The target is an FeS cluster biogenesis domain-containing protein from bacteria: MITLTDAAATYIRALLTKKGDHAEFRLSLKKTGCSGYSYAPNVIAQLNDNDICVETDKGLKIYLDSRYTDYLKGLVIDYRDENTMGLKQKRLVFINPNEESRCGCGESFNIEK

The starting binder is an antibody Fv: VH: QVQLQQSGPGLVKPSGTLSLTCAVSGASVTDDALWSWVRQSPGRGLEWIGGIDSKGTASYSPSLKSRVTMSVDQPKNQFSLHLTSVTAADTAVYYCARDTYGMDYWGQGTLVTVSS VL: DIQLTQSPSSLSVSVGDRVTITCRASQAIFNFLAWYQQKPGKAPKLLLYAASYLQSGVPSRFSGSGSGTDFTLTISSLQPEDFATYYCQHEMNPMFFGGGTKVEIK

Here is the predicted structure of the unmutated complex.
Amino acid sequence: MITLTDAAATYIRALLTKKGDHAEFRLSLKKTGCSGYSYAPNVIAQLNDNDICVETDKGLKIYLDSRYTDYLKGLVIDYRDENTMGLKQKRLVFINPNEESRCGCGESFNIEK
Amino acid sequence: QVQLQQSGPGLVKPSGTLSLTCAVSGASVTDDALWSWVRQSPGRGLEWIGGIDSKGTASYSPSLKSRVTMSVDQPKNQFSLHLTSVTAADTAVYYCARDTYGMDYWGQGTLVTVSS
Amino acid sequence: DIQLTQSPSSLSVSVGDRVTITCRASQAIFNFLAWYQQKPGKAPKLLLYAASYLQSGVPSRFSGSGSGTDFTLTISSLQPEDFATYYCQHEMNPMFFGGGTKVEIK
């Protein structure tokens, strides 16, 4: 189950509208050197056969990489200002109860119990 | 097709520095992956040494952290391993690997012997 | 640090046998586990990732299962080319390999 804030839902709808018909929002993870993994959001034009479709509480569909669905359960997606390397800029923020820690750059998290 | 080609000396003197390079073809070191080194010896089996991402951020095995550094050379499409203050316990076959959803491509392996 | 314990350390089997190898993590790792095959003198080869996903080019007789702490690699009908050592490896940080399971053809 994935929760979107109003800000995140508004931002994601704008991304999908800009990309046109058949655009869908996909969330996966990618490997990093800092703490192991970072979130890999993407707007896709073709669905992956193995993705899991999740209907969010804001009426948006999110497609999850099925390899990571157990880890992503309970995720909250927000859109807000973040200080990244001394710069303040709006970005998608991923708040996951399964995270143990993040590295100092704020781009990675450690996947531990 | 992705290929990882290793180079570097196979003999290192005690207290010296082990240095290996992995050249990537068919993919870019700027891709989203952890560019990793693994070693294998009869006494320790397979041991992850560390990995470096496309932004140059690395994590290292806790047992080697004080002696290891890694780097990425984007223009040459290569990544490298340096292990300092080596002893006979560091004698092993060293592999580079690309880690995305598991280590899907591996180098050919380099036997490095630490001996006088 | 999360350790992996493989069982058995070795086994002798006949062509056509169903082979089961287990891997146990000291802490939960979700499905963040990979399996590798290694033949003498060669680099390891990825067989499965995310516990149960088959790598491209790997025969369908290989399958994996498990989540959390207990994982299994299964070869449904052993072939002569399956003589090898098999390793599990978790994708948590820092990463660790299991001790390996040597599969010998009787």
């Amino acid at each position: 189950m994935i929760t979107l804030t109003d800000a995140a839902a508004t931002y994601i709808r704008a991304l999908l509208t800009k990309k046109g018909d058949h655009a869908e929002f996909r969330l996966s993870l990618k490997k990093t050197g800092c703490s192991g993994y970072s979130y890999a959001p993407n707007v896709i034009a073709q669905l992956n056969d193995n993705d899991i479709c999740v209907e969010t509480d804001k009426g948006l569909k999110i497609y999850l990489d099925s390899r990571y669905t157990d880890y992503l359960k309970g995720l909250v997606i927000d859109y807000r200002d973040e200080n990244t390397m001394g710069l303040k800029q709006k970005r998608l923020v991923f708040i996951n109860p399964n995270e143990e820690s993040r590295c100092g750059c704020g781009e990675s998290f450690n996947i531990e119990k | 097709q992705v290929q990882l080609q290793q180079s570097g000396p196979g003999l290192v003197k005690p207290s010296g520095t082990l240095s290996l390079t992995c050249a990537v073809s068919g993919a870019s070191v700027t891709d989203d992956a952890l560019w990793s080194w693994v070693r294998q010896s009869p006494g320790r089996g397979l041991e992850w040494i560390g990995g470096i991402d496309s932004k140059g951020t690395a994590s290292y095995s806790p047992s080697l952290k004080s002696r290891v550094t890694m780097s990425v050379d984007q223009p040459k499409n290569q990544f490298s391993l340096h292990l300092t203050s080596v002893t006979a316990a560091d004698t092993a076959v060293y592999y580079c690997a690309r880690d995305t959803y598991g280590m899907d491509y591996w180098g050919q392996g380099t036997l490095v012997t630490v001996s006088s | 640090d999360i350790q992996l314990t493989q069982s058995p350390s070795s086994l002798s089997v006949s062509v056509g046998d169903r082979v089961t190898i287990t891997c146990r993590a000291s802490q939960a790792i979700f499905n963040f586990l990979a399996w590798y095959q290694q033949k003498p003198g060669k680099a390891p080869k990825l067989l499965l990732y995310a516990a149960s996903y088959l790598q491209s080019g790997v025969p369908s007789r290989f399958s994996g299962s498990g989540s959390g702490t207990d994982f299994t690699l299964t070869i449904s009908s052993l072939q002569p080319e399956d003589f090898a050592t098999y390793y599990c490896q978790h994708e948590m940080n820092p990463m660790f390999f299991g001790g390996g399971t040597k599969v010998e053809i009787k």

The site centers on the target's Lys30 and Lys31, the loop from Thr32 to Gly36, and a neighboring patch of Tyr37, Arg67, Tyr68 and Tyr71. VH meets the lysines with acidic side chains and lies along the loop, while VL covers the patch, largely with aromatic rings. Binder residues carry a VH or VL label and are numbered sequentially along each chain; unlabeled residues are the target's. All structures and binding effects are computed and have not been tested in the laboratory.

## Trial 1: VH 32 and VL 93

With VH Asp32 to Trp and VL Asn93 to Ile, predicted affinity falls. VH Asp32 forms a salt bridge with Lys30, and VL Asn93 grazes Cys34, Ser35 and Gly36. The variant cannot be placed reliably, so its contacts are unknown. Losing the charge pair is a plausible cost, but either replacement could be responsible.

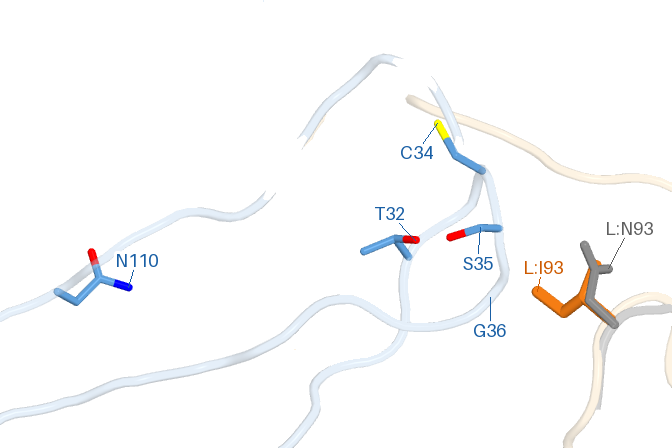
VL Asn93 to Ile near target Cys34, Ser35 and Gly36, with the old side chain gray, the new one orange and target residues blue. In every panel, a dashed line is a polar contact in that particular model; a bond that most other predictions lack is treated as absent in the text.

## Trial 2: VH 34

VH Leu34 to Gln is predicted to bind more weakly than the starting design. The leucine rests against Lys31, and a polar amide may suit the lysine's hydrocarbon stem less well in this design. The model gives no dependable arrangement in which to check that.

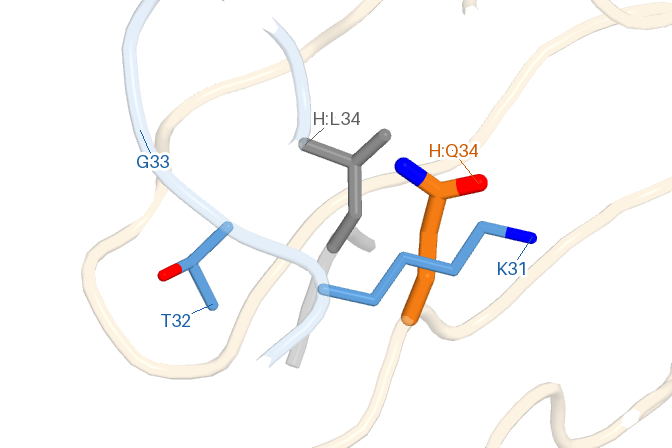
VH Leu34 to Gln beside target Lys31, Thr32 and Gly33.

## Trial 3: VH 53 and VL 53

Combining VH Asp53 to Lys with VL Tyr53 to Asn lowers predicted affinity. The aspartate hydrogen bonds to the Gly33 backbone, while the tyrosine bonds to Ser66 and leans on Arg67. The new geometry is uncertain, but a lysine side chain cannot accept a hydrogen bond, and asparagine offers the arginine much less surface.

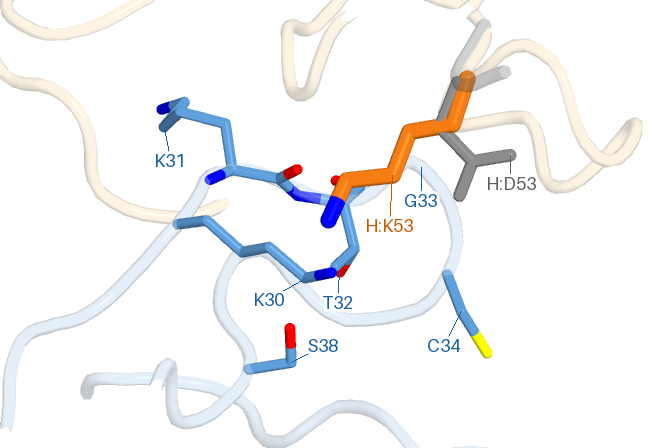
VH Asp53 to Lys, laid onto the earlier design's pose, near target Lys30 through Cys34.

## Trial 4: VH 34

Predicted affinity falls with VH Leu34 to Arg. A positive side chain replaces the hydrocarbon next to Lys31, so repulsion may contribute, although the modeled complex is too uncertain to show it.

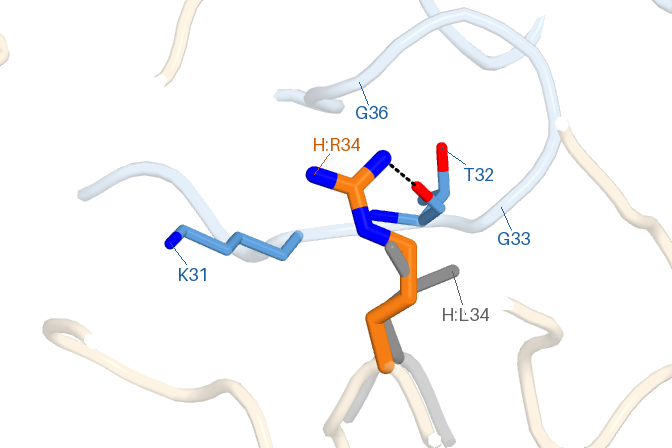
VH Leu34 to Arg with target Lys31, Thr32, Gly33 and Gly36.

## Trial 5: VL 32

The variant carrying VL Phe32 to Ile is predicted to bind more weakly. This CDR-L1 ring nestles among Tyr37, Tyr68 and Tyr71. A smaller, branched side chain probably cannot fill that aromatic cluster, though no trustworthy placement emerges for the variant.

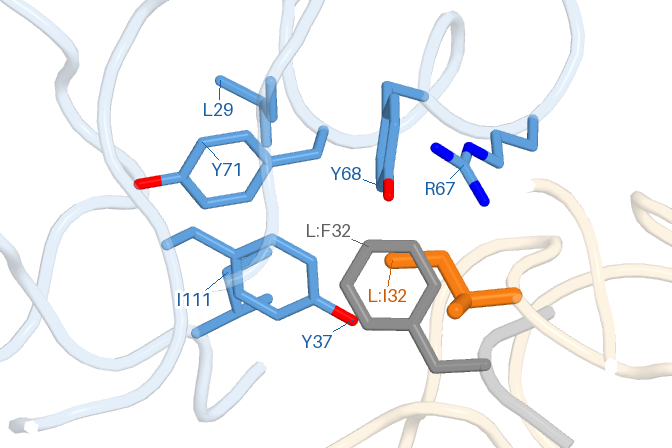
VL Phe32 to Ile among target Tyr37, Tyr68 and Tyr71.

## Trial 6: VH 33 and VH 99

VH Ala33 to Val comes with VH Asp99 to Ser, and predicted affinity falls. The alanine only brushes Lys31, whereas the aspartate forms a salt bridge with it that serine cannot supply. That loss is the likelier cause, but the replacements are not separated and the new contacts are unresolved. The starting design remains the running best.

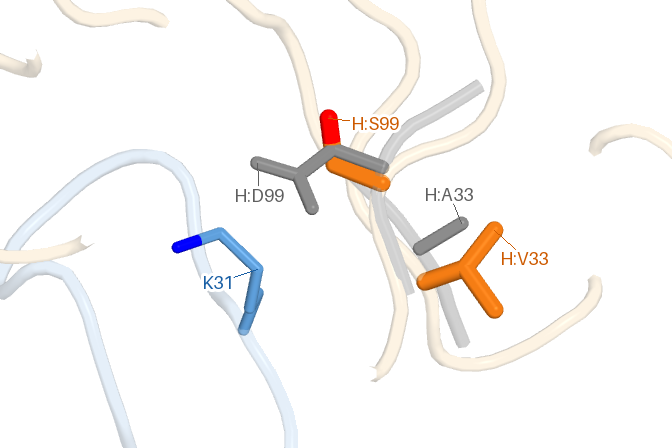
VH Asp99 to Ser and VH Ala33 to Val around target Lys31.

## Trial 7: VL 49

With VL Tyr49 to His, predicted affinity rises sharply, and the variant becomes the running best. This framework tyrosine lies against Arg67; the histidine hydrogen bonds to it instead. An uncharged imidazole can accept a bond from arginine, and the smaller ring may let the interface settle differently.

Other contacts shift too. VL Phe32 reaches Leu29 and VL Glu91 gains a hydrogen bond to Tyr37, while the bonds from VH Tyr101 to Arg67 and from the VL Glu91 backbone to Lys31 disappear.

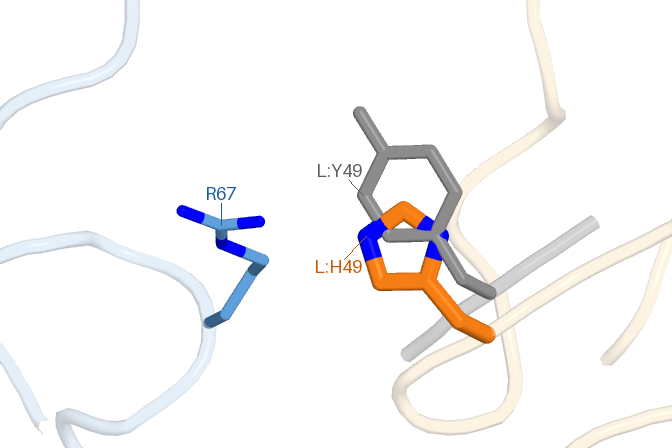
VL Tyr49 to His beside target Arg67.

## Trial 8: VH 53 and VH 101

Together, VH Asp53 to Ser and VH Tyr101 to Asp make predicted affinity fall steeply. In the running best, the aspartate holds the loop at Thr32 and Gly33, and the tyrosine covers Arg67 and Tyr68. The variant has no clear docking position. Any attraction between the new acid and Arg67 apparently fails to repay what the pair removes.

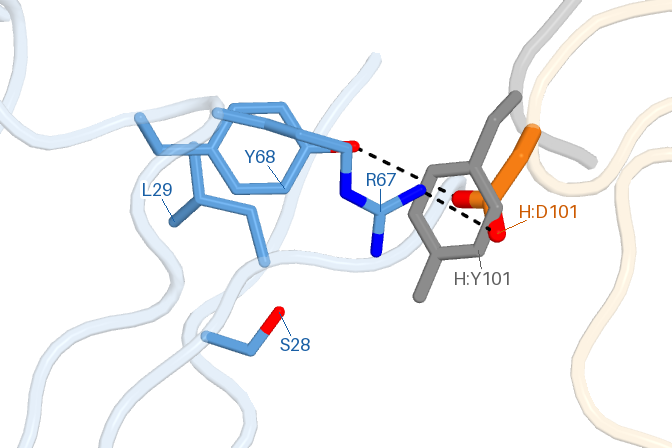
VH Tyr101 to Asp near target Ser28, Leu29, Arg67 and Tyr68.

## Trial 9: VH 34 and VL 30

A design with VH Leu34 to Thr and VL Phe30 to Leu is predicted to bind far more weakly. VH Leu34 here only skims Lys31 through Gly33, while VL Phe30 lies across Asp70, Tyr71 and Asn98. Both side chains shrink, but without a reliable structure the size of the loss is unexplained.

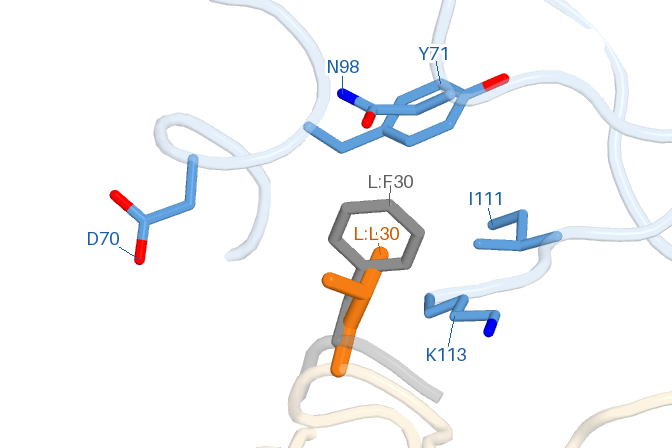
VL Phe30 to Leu near target Asp70, Tyr71 and Asn98.

## Trial 10: VH 100 and VL 53

Pairing VH Thr100 to Val with VL Tyr53 to Trp raises predicted affinity, and both are carried forward. VH 100 stays at the fringe of Lys31. The tryptophan gives up the tyrosine's hydrogen bonds to Ser66 and spreads over Asn50, Ser66 and Arg67. Broader coverage may outweigh those bonds, although the valine could share the credit.

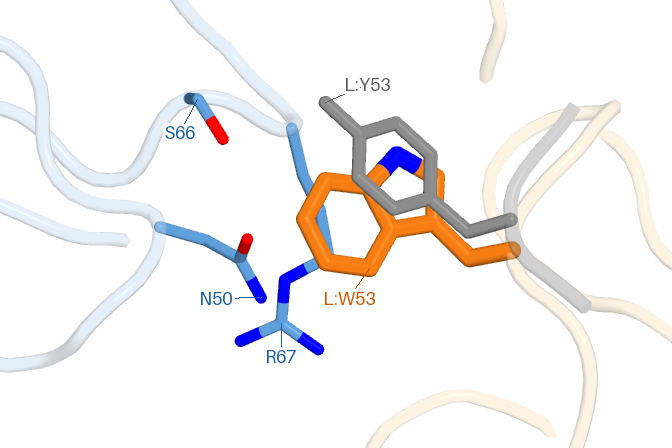
VL Tyr53 to Trp with target Asn50, Ser66 and Arg67.

## Trial 11: VH 34 and VL 30

VH Leu34 to Gln plus VL Phe30 to Val leaves predicted affinity about level, so the running best stands. The glutamine settles against Lys31, which the leucine only grazes. The valine keeps Tyr71 but loses Asp70, Asn98 and Ile111. Elsewhere, VH Tyr101 gains Tyr37 and VH Thr57 leaves Gly33. Gains and losses may cancel; given trial 2, the effect of glutamine may also depend on the surrounding design.

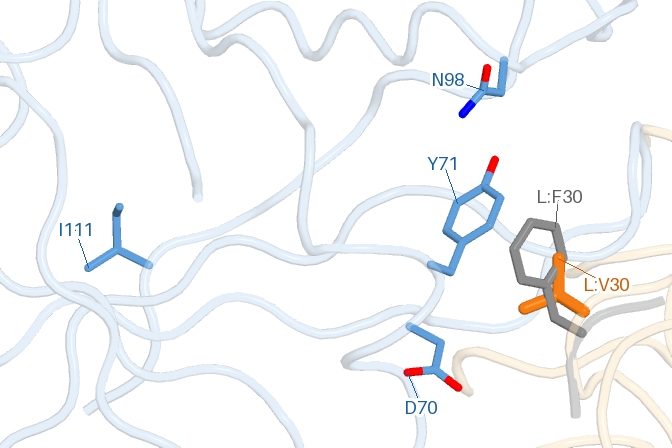
VL Phe30 to Val near target Asp70, Tyr71, Asn98 and Ile111.

## Trial 12: VH 56 and VL 95

With VH Gly56 to Arg and VL Met95 to Gln, the design is predicted to bind more tightly and becomes the running best. VH 56 has no persistent target contact before or after, and VL 95 remains marginal to Lys31. VH Tyr101 gains contact with Tyr37, but the replaced residues' own contacts do not explain the rise.

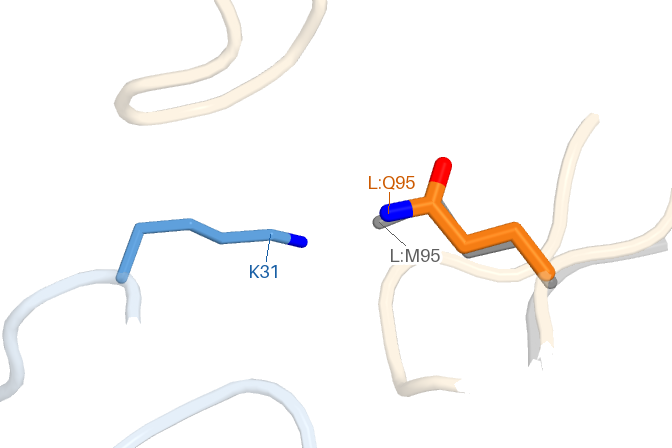
VL Met95 to Gln near target Lys31.

## Trial 13: VH 34

On this running best, VH Leu34 to Arg brings a large fall in predicted affinity. Packing against Lys31 gives way to a hydrogen bond with the Gly33 backbone. VH Asp53 loses its packing on Gly33, VH Ser59 its backbone bond to that residue, and VH Tyr101 its contact with Tyr37. New contacts, including a bond from VH Ser59 to the Cys34 backbone, do not compensate. The long, charged side chain seems to disturb the fit around the loop.

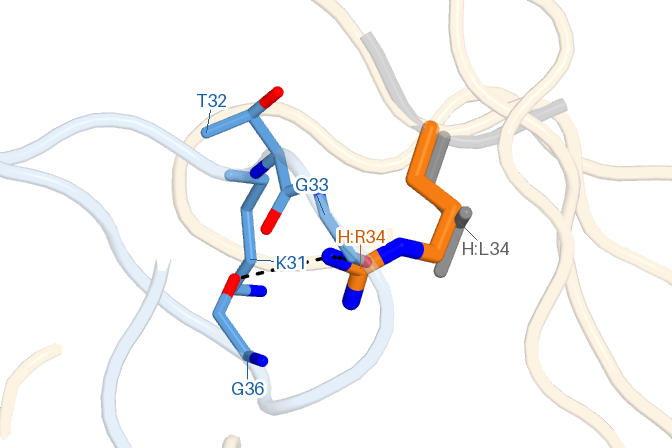
VH Leu34 to Arg beside target Lys31, Thr32, Gly33 and Gly36.

## Trial 14: VH 34

VH Leu34 to Asp is predicted to bind much more weakly. The aspartate still lies against Lys31 but forms no salt bridge. VH Asp53 loses packing on Gly33, VH Tyr101 leaves Tyr37, and VL Asn93 loses a hydrogen bond to the Thr32 backbone. With VH Asp99 already pairing with Lys31, another acid may pay the cost of shedding water for little return.

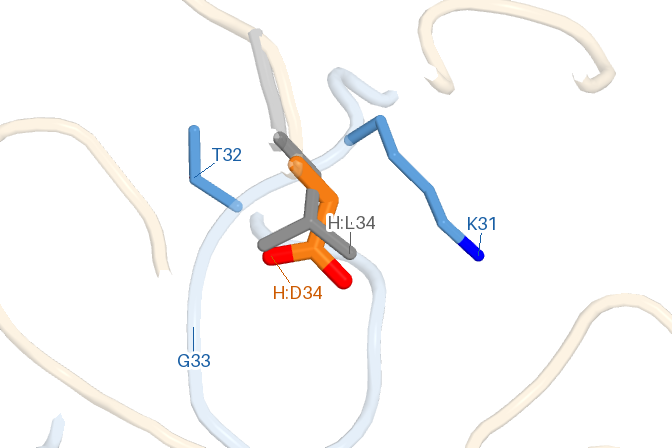
VH Leu34 to Asp with target Lys31, Thr32 and Gly33.

## Trial 15: VH 53 and VL 29

After VH Asp53 to Ser and VL Ile29 to Leu, predicted affinity falls. Serine keeps only a faint contact with Gly33, giving up the backbone hydrogen bond and the packing on Thr32. Leucine loses the isoleucine's contact with Ile111, and VH Tyr101 parts from Tyr37. Either the shorter reach or the altered branching could account for the result.

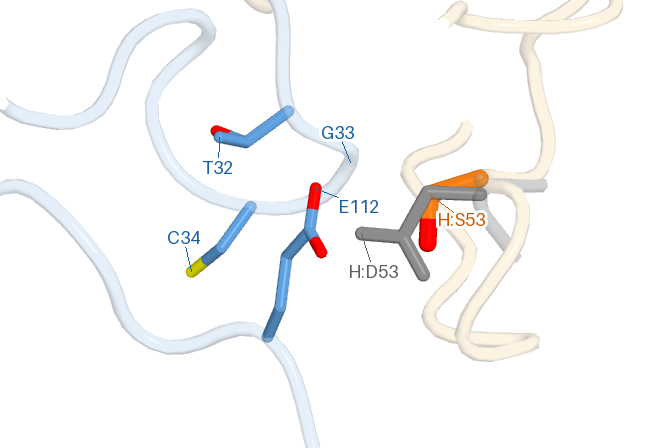
VH Asp53 to Ser near target Thr32, Gly33 and Cys34.

## Trial 16: VH 58

VH Ala58 to Thr leaves predicted affinity essentially unchanged and is not kept. Both residues sit just within reach of Gly33. A salt bridge appears between VH Lys55 and Glu107 without evident benefit, perhaps because water competes for those charges.

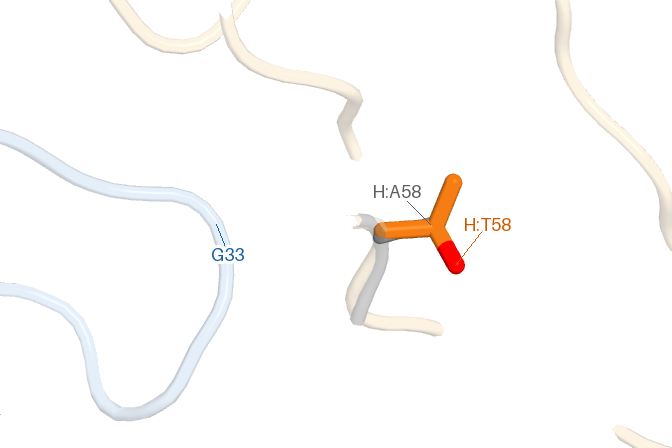
VH Ala58 to Thr beside target Gly33.

## Trial 17: VH 59

With VH Ser59 to Tyr, the design is predicted to bind more weakly. A backbone-to-backbone hydrogen bond with Gly33 is exchanged for packing on Gly33 and Cys34. VH Thr57 loses both of those residues, and VH Asp53 no longer packs against Gly33, suggesting that the bulky ring crowds its neighbors off the loop.

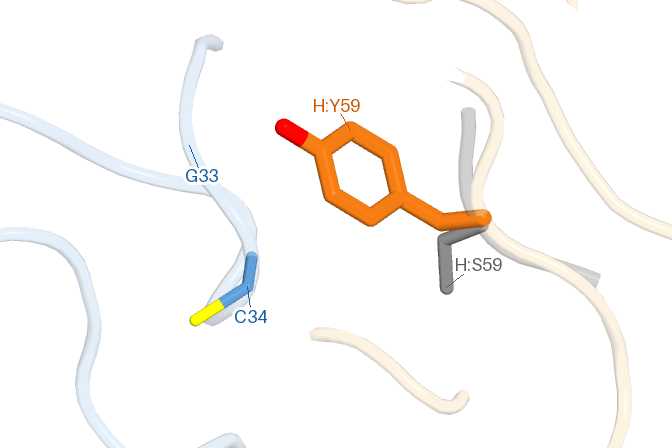
VH Ser59 to Tyr with target Gly33 and Cys34.

## The resulting design

The overall best is the design from trial 12: VH: QVQLQQSGPGLVKPSGTLSLTCAVSGASVTDDALWSWVRQSPGRGLEWIGGIDSKRTASYSPSLKSRVTMSVDQPKNQFSLHLTSVTAADTAVYYCARDVYGMDYWGQGTLVTVSS VL: DIQLTQSPSSLSVSVGDRVTITCRASQAIFNFLAWYQQKPGKAPKLLLHAASWLQSGVPSRFSGSGSGTDFTLTISSLQPEDFATYYCQHEMNPQFFGGGTKVEIK

It carries VH Gly56 to Arg, VH Thr100 to Val, VL Tyr49 to His, VL Tyr53 to Trp and VL Met95 to Gln. Its interface is modeled with confidence, and it is predicted to bind far more tightly than the start.

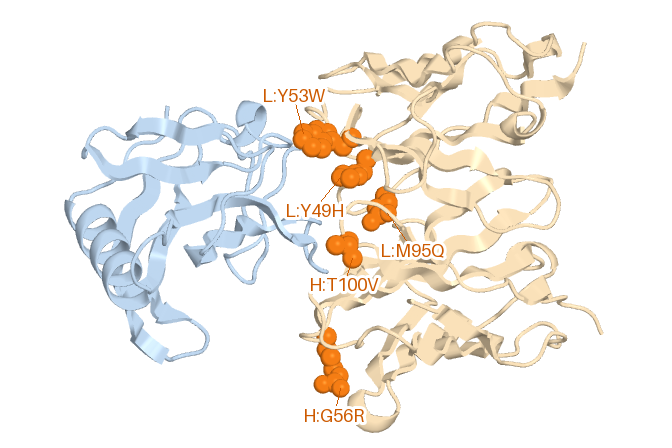
The whole final complex, with the target pale blue, the binder pale orange and side chains that differ from the start as orange spheres.

## What this target wants

Around Arg67, the predictions favor histidine as a hydrogen bond partner at VL 49, the only gain traced to a single replacement, and a broad ring at VL 53, whose gain comes jointly with VH Val100. The target's tyrosines are best met by an aromatic ring at VL 32 and probably at VH 101. The case for a ring at VL 30 is less settled.

At Lys30 and Lys31, the favored designs keep aspartates at VH 32 and VH 99, though each is replaced only as part of a pair. VH 34 does best uncharged, with leucine the safest choice. The Thr32 to Gly36 loop is held largely through its backbone by compact polar residues: VH Asp53, VH Ser59 and VL Asn93, with VH Thr57 alongside. The predictions argue against either charge at VH 34, a bulky ring at VH 59, and giving up the ring at VL 32.